Editing a minibinder against ribonuclease VapC

The target is ribonuclease VapC from Kytococcus: MKRAFIDSTVLLHAAGGDHAAREGSVRWVRAGTEGLVVLHASVEAGQEYLFHRTRRRGPERAAQEFEAMEELIVWHPVDQEILRRTAALVATGAIGGRDAVHAATALAAGFTEIVSADRDFDRVPGLTRRSPDDLPTT

The starting binder: MSKEEEFKIEKRMARSLFKMLKIYIDNGNDEKKFSKKKVKEYRKLLDELEKKLKDADIEEIDELLKKLREEAPELLDFYFEMMFDDDDD

All structures here are computed, and each effect on binding is estimated from those models, not measured.

1. What does M83V, in the binder's fourth helix, do to binding? Prediction: It impairs binding. Met83 lies against target Thr33, Ala68 and Met69, whereas valine reaches only Ala68, and neighbouring binder Phe84 loses target Ala14. A long, flexible side chain probably fills this patch better than a short, branched one, so Met83 stays.

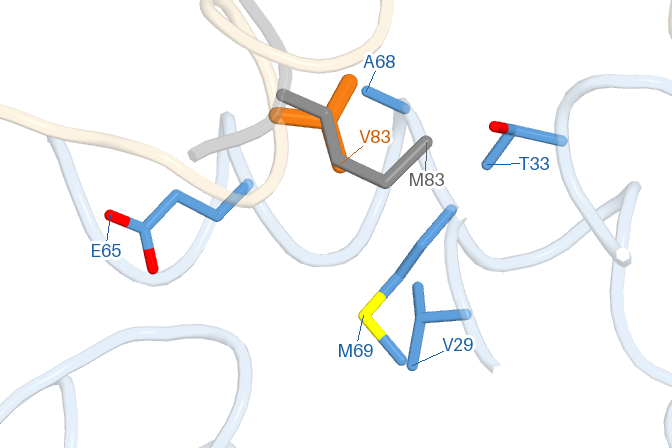
M83V, with the old side chain gray, the new one orange, and target Val29, Thr33, Glu65, Ala68 and Met69 blue. These views use one predicted model apiece and draw its polar contacts as dashes; the discussion ignores those that don't recur across predictions.

2. How does the binder fare with L65N, in its third helix? Prediction: Affinity falls. Leu65 grazes target Met1 and Gly35; asparagine settles against Gly35 alone, and binder Leu76 loses target Glu34. These small shifts do not clearly explain the drop. The starting binder remains the working design.

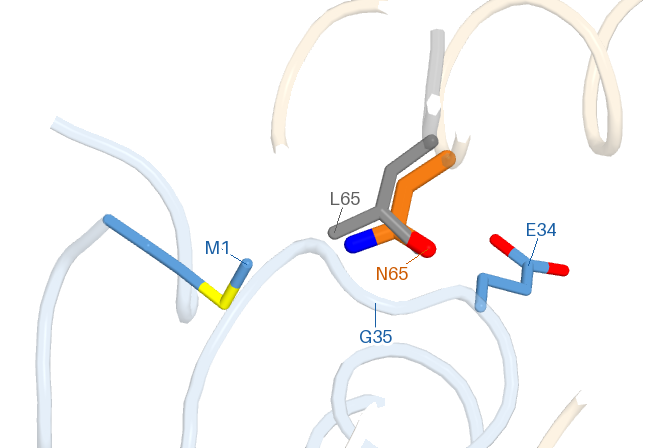
L65N beside target Met1, Glu34 and Gly35.

3. What follows from L76H, in the fourth helix? Prediction: Affinity falls sharply. Leu76 rests against target Glu34, but the histidine variant cannot be placed reliably on the target, leaving no new contacts to compare. A rigid ring may fit poorly here, and the edit is dropped.

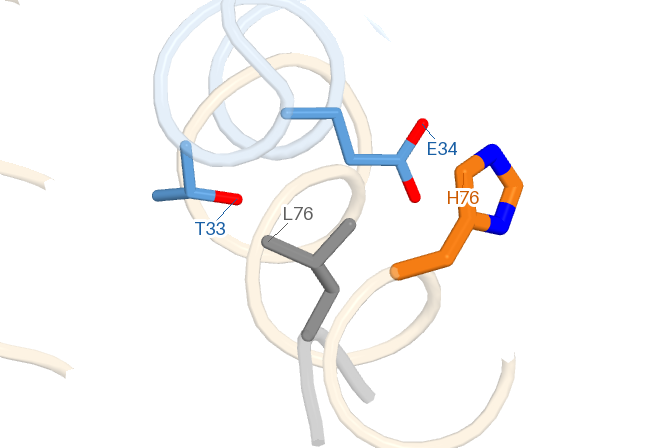
L76H overlaid on the earlier design's pose, with target Thr33 and Glu34.

4. One turn along, what is the effect of F80W? Prediction: Binding is greatly impaired. Phe80 nestles against target Val26, Val29 and Arg30, while tryptophan yields no dependable model of the complex. The patch plausibly has room for one nonpolar ring but not two fused rings. Phe80 is retained.

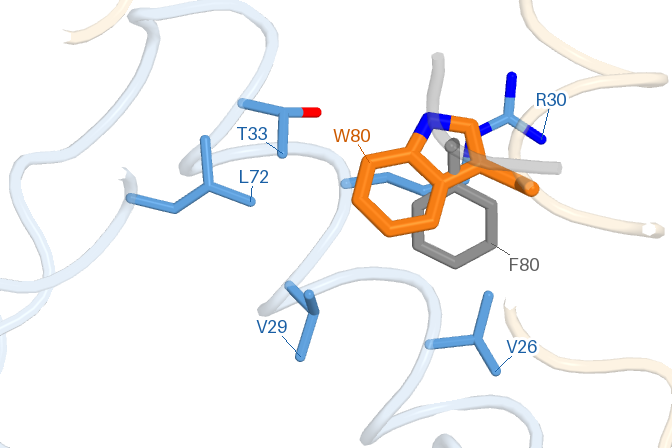
F80W with target Val26, Val29, Arg30, Thr33 and Leu72.

5. What happens when I9E puts an acid in the first helix? Prediction: Affinity rises. Ile9 only skims target Val38, His40 and Val74, whereas glutamate forms a hydrogen bond with His40. Binder Ser16 also gains one to the backbone of target Glu71. Giving the histidine a polar partner appears more useful than loose hydrophobic contact, and I9E enters the working design.

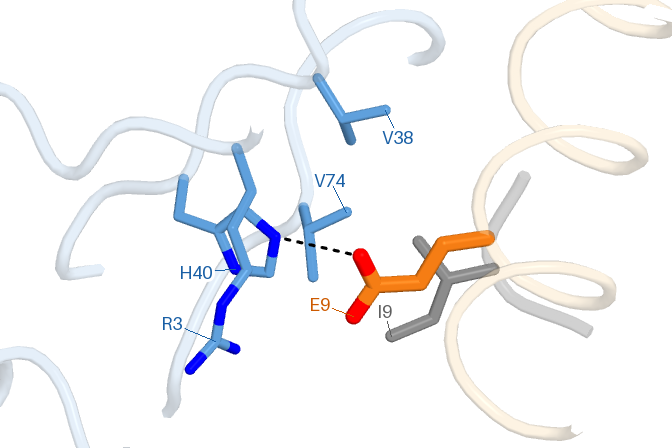
I9E among target Arg3, Val38, His40 and Val74.

6. How does E9H, at the same position, compare? Prediction: Affinity falls steeply. The carboxylate that bonded to target His40 is gone, and the variant's binding arrangement is uncertain. Histidine is polar too, so polarity alone seems insufficient; glutamate's charge or shape probably matters. Glu9 stays.

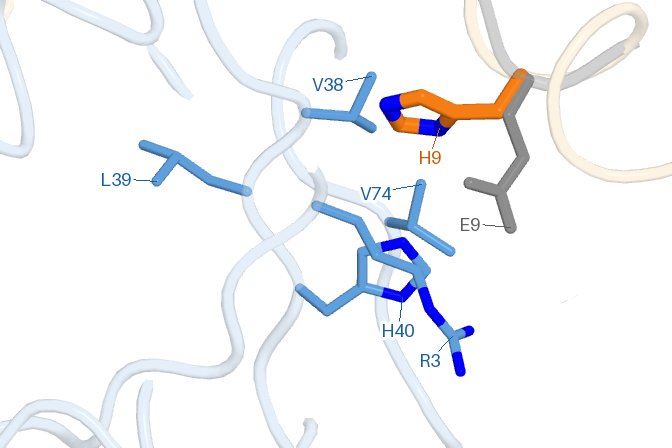
E9H overlaid on the earlier design's pose, with target Arg3, Val38, Leu39, His40 and Val74.

7. What comes of shortening the adjacent acid with E10D? Prediction: Binding improves. In the working design, Glu10 simply leans on target Met1. Aspartate keeps that contact and adds a hydrogen bond to the Met1 backbone and a salt bridge to target Arg3. Binder Glu9 now pairs with Arg3 too, and binder Glu6 bonds to it through the backbone. The shorter acid seems to let a polar network gather around this arginine. The working design now carries I9E and E10D.

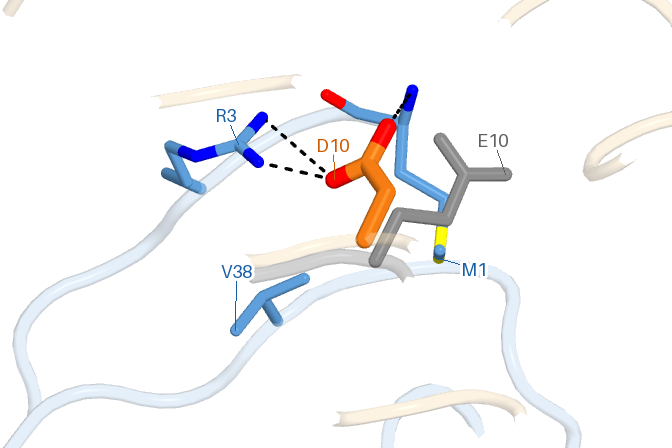
E10D with target Met1, Arg3 and Val38.

8. What does L76H do on this new background? Prediction: Affinity falls. Histidine keeps leucine's contact with target Glu34, touches target Thr33 and hydrogen-bonds to its backbone. However, binder Met20 and Leu65 lose target Ala68 and Gly35, respectively. Accommodating the ring may cost packing elsewhere, so Leu76 remains.

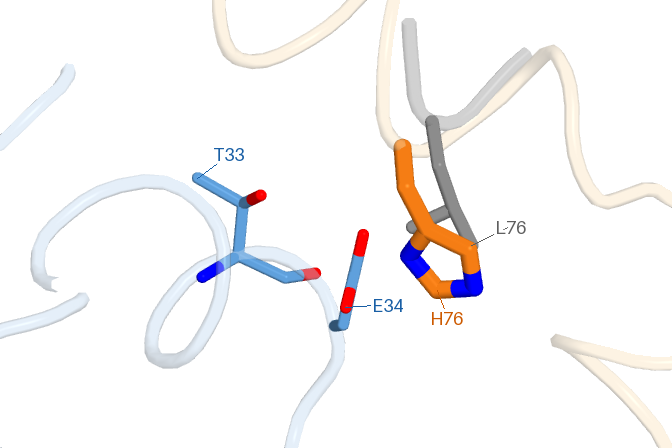
L76H next to target Thr33 and Glu34.

9. How does L65F, in the third helix, affect binding? Prediction: It impairs binding severely. Phenylalanine touches target Met1 and Gly35, just as leucine now does, but binder Glu9 loses its salt bridge to target Arg3 and its contact with target Val38. Binder Glu6 trades its backbone bond to Arg3 for a salt bridge. The extra bulk may disturb this network, and the edit is discarded.

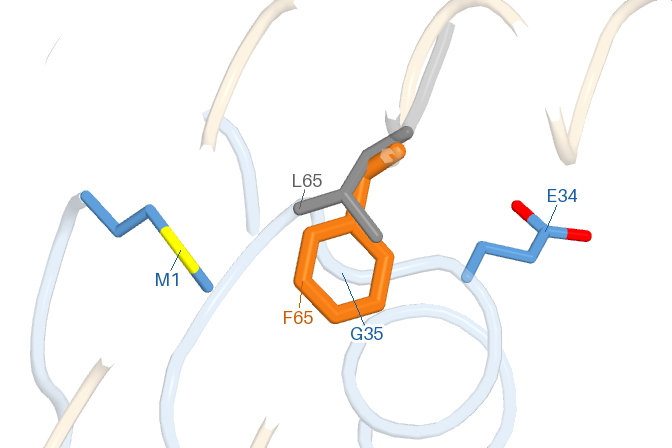
L65F beside target Met1, Glu34 and Gly35.

10. What about I58A, earlier in that helix? Prediction: Affinity is about the same. Neither isoleucine nor alanine makes lasting contact with the target, which probably explains the indifference. Binder Met1 loses target Arg3 at no evident cost. The working design keeps Ile58.

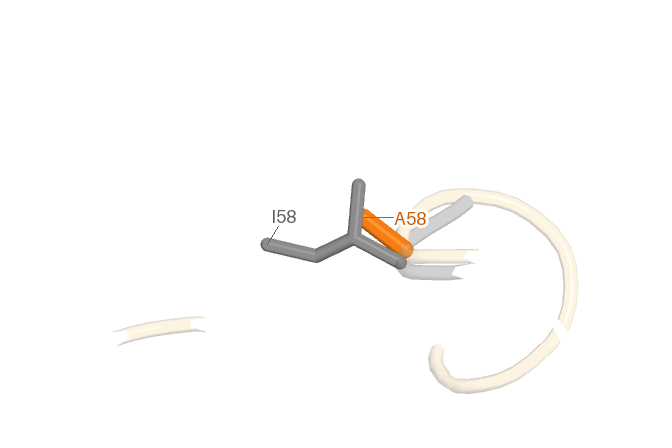
I58A, with no target residue near enough to draw.

11. What results when S16A removes a hydroxyl from the first helix? Prediction: Binding holds steady. Serine and alanine both sit against target Glu71. Serine no longer makes its earlier hydrogen bond in the working design, so the hydroxyl appears dispensable. The edit is not carried forward.

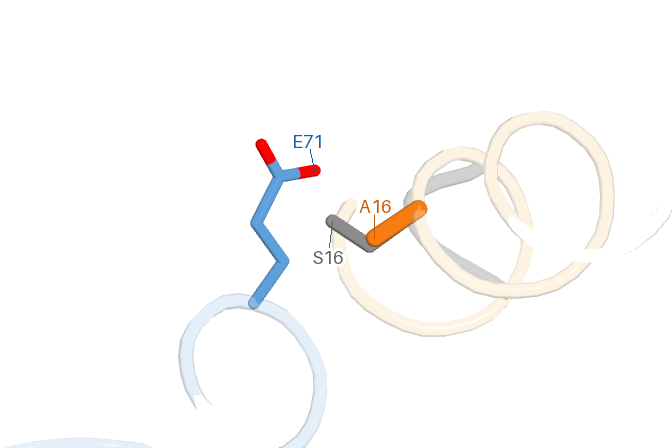
S16A alongside target Glu71.

12. Does D89Q, at the binder's C-terminus, alter binding? Prediction: There is no appreciable change. Neither residue engages the target steadily, suggesting that the charge at the tip of this acidic tail matters little. Asp89 stays.

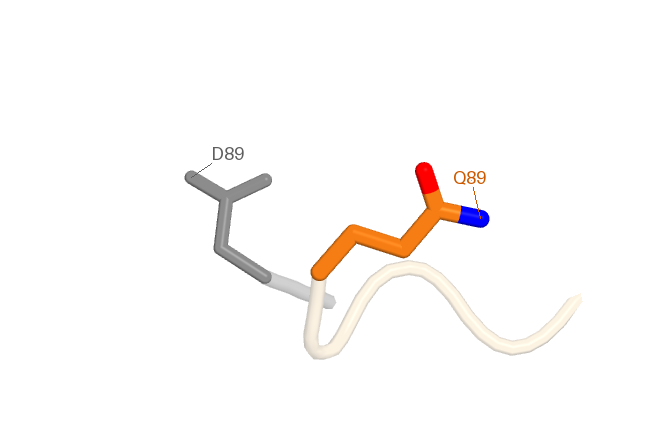
D89Q, with no target residue within drawing range.

13. Back in the fourth helix, how does L76Y fare? Prediction: Affinity falls a long way. Where leucine meets target Glu34, tyrosine leaves the complex without a trustworthy model. Together with both histidine variants, this suggests that aromatic rings suit position 76 poorly. Leucine is kept.

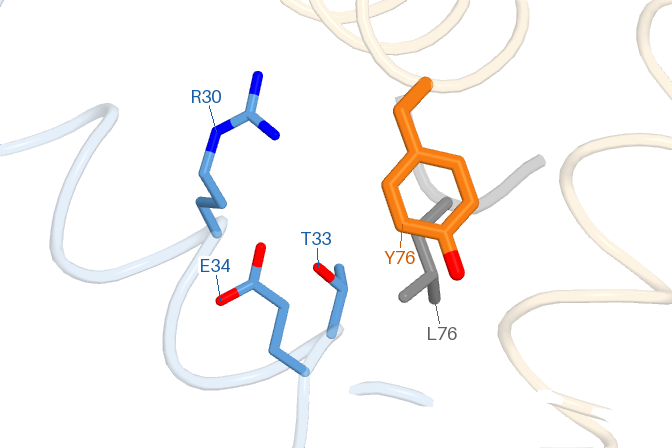
L76Y with target Arg30, Thr33 and Glu34.

14. What does L65N do now that Glu9 and Asp10 are present? Prediction: Affinity is essentially unchanged. Asparagine keeps leucine's contact with target Gly35 but gives up target Met1. The same edit hurt the starting binder; perhaps the added bonds around target Met1 and Arg3 now make leucine less necessary. Leu65 nevertheless stays.

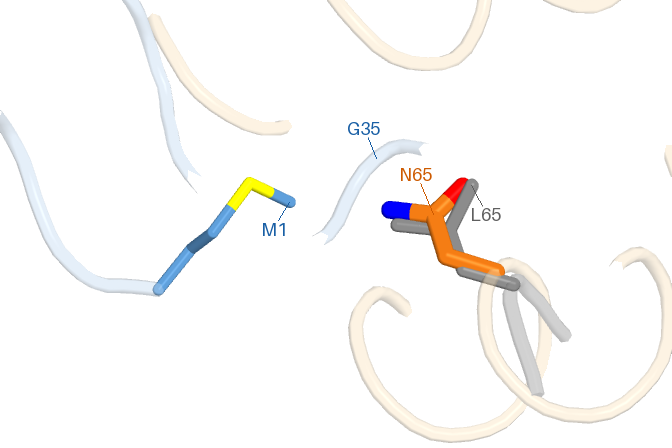
L65N near target Met1 and Gly35.

15. What happens when E6K reverses a charge in the first helix? Prediction: Binding is much as before. Like glutamate, lysine lies against target Arg3 and hydrogen-bonds to it through the binder's backbone. That bond needs no particular side chain, which may be why a positive charge is tolerated beside arginine. The edit is not adopted.

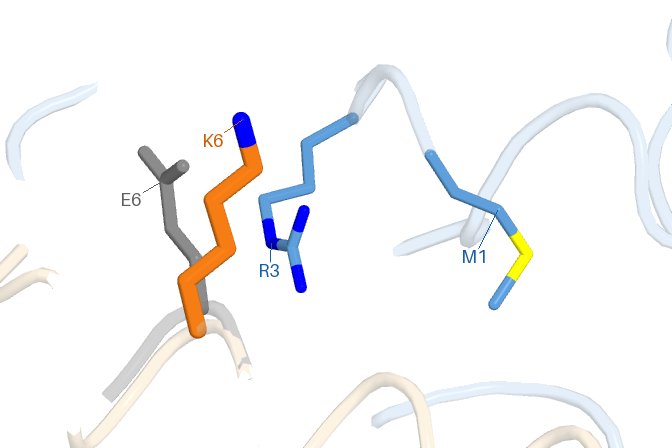
E6K with target Met1 and Arg3.

16. And the nonpolar substitution E6V? Prediction: Affinity stays level. Valine preserves both the backbone bond and the packing with target Arg3. Acidic, basic and nonpolar residues thus perform alike, implying that side-chain chemistry counts for little here. Glu6 remains.

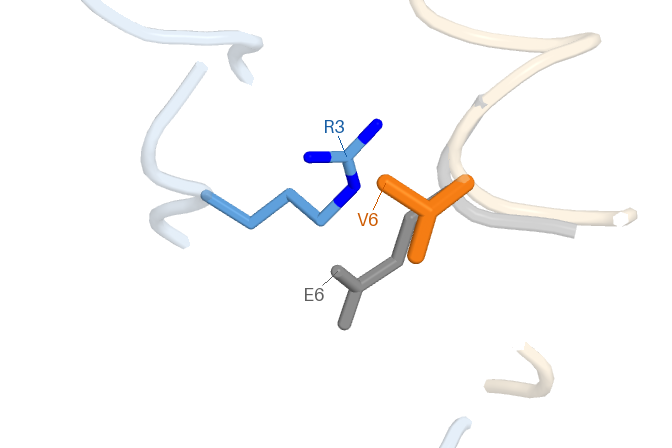
E6V beside target Arg3.

17. How does the fourth helix take L76N? Prediction: Affinity neither rises nor falls appreciably. Asparagine retains leucine's contact with target Glu34 and adds a hydrogen bond to the backbone of target Thr33. Binder Asp85 gains a salt bridge to target Arg61, while binder Leu17 and Met20 lose some packing. These changes may cancel, and size seems more important than polarity at position 76. The working design is unchanged.

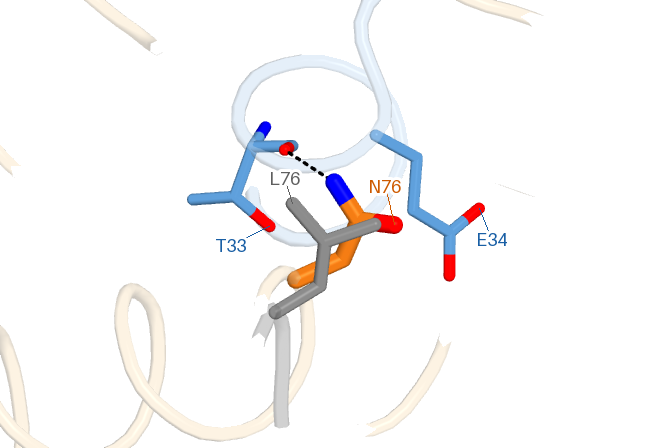
L76N next to target Thr33 and Glu34.

18. What does D86Q do in the binder's tail? Prediction: It leaves binding about the same. Asp86 only brushes target Ala15, Gly16, Gly17, Arg22 and Arg57. Glutamine forms a hydrogen bond with Arg22, but the backbone of binder Met83 loses one to target Arg61, possibly an even trade. Asp86 is retained.

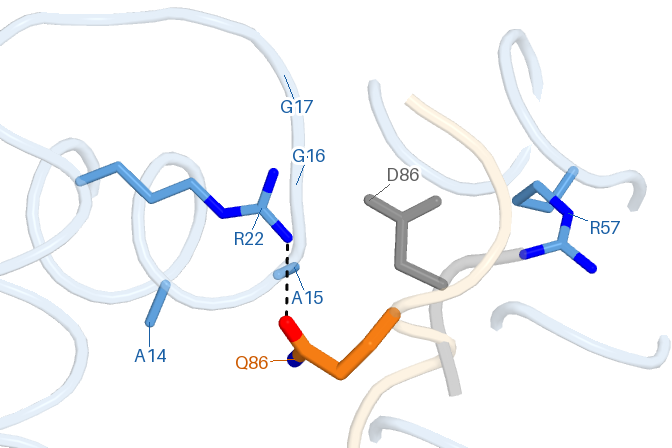
D86Q with target Ala14, Ala15, Gly16, Gly17, Arg22 and Arg57.

The best design overall combines I9E and E10D, and its predicted affinity is far above that of the starting binder: MSKEEEFKEDKRMARSLFKMLKIYIDNGNDEKKFSKKKVKEYRKLLDELEKKLKDADIEEIDELLKKLREEAPELLDFYFEMMFDDDDD

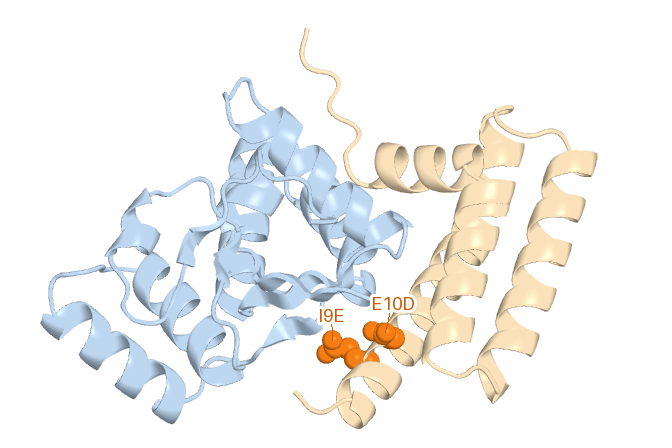
The whole final complex, with the target pale blue, the binder pale orange and the side chains changed by I9E and E10D as orange spheres.

Against this target, the predictions favor two acids in the binder's first helix: glutamate at position 9, reaching target His40 and Arg3, and the shorter aspartate at 10, joining Arg3 and the backbone of target Met1. In the fourth helix they favor fitted nonpolar side chains, with Phe80 on target Val26, Val29 and Arg30, and the long Met83 across target Thr33, Ala68 and Met69. Binder Tyr79 and Phe84 add modelled packing, and binder Lys19 and Asp77 pair with target Glu71 and Arg30, though no variant tests these four.

The predictions favor modest size at binder positions 65 and 76, where leucine serves and asparagine is tolerated once both acids are in place. They argue against phenylalanine at 65, histidine or tyrosine at 76, histidine at 9, tryptophan at 80 and valine at 83. Positions 6, 16, 58, 86 and 89 accept the substitutions tried with little change in predicted affinity.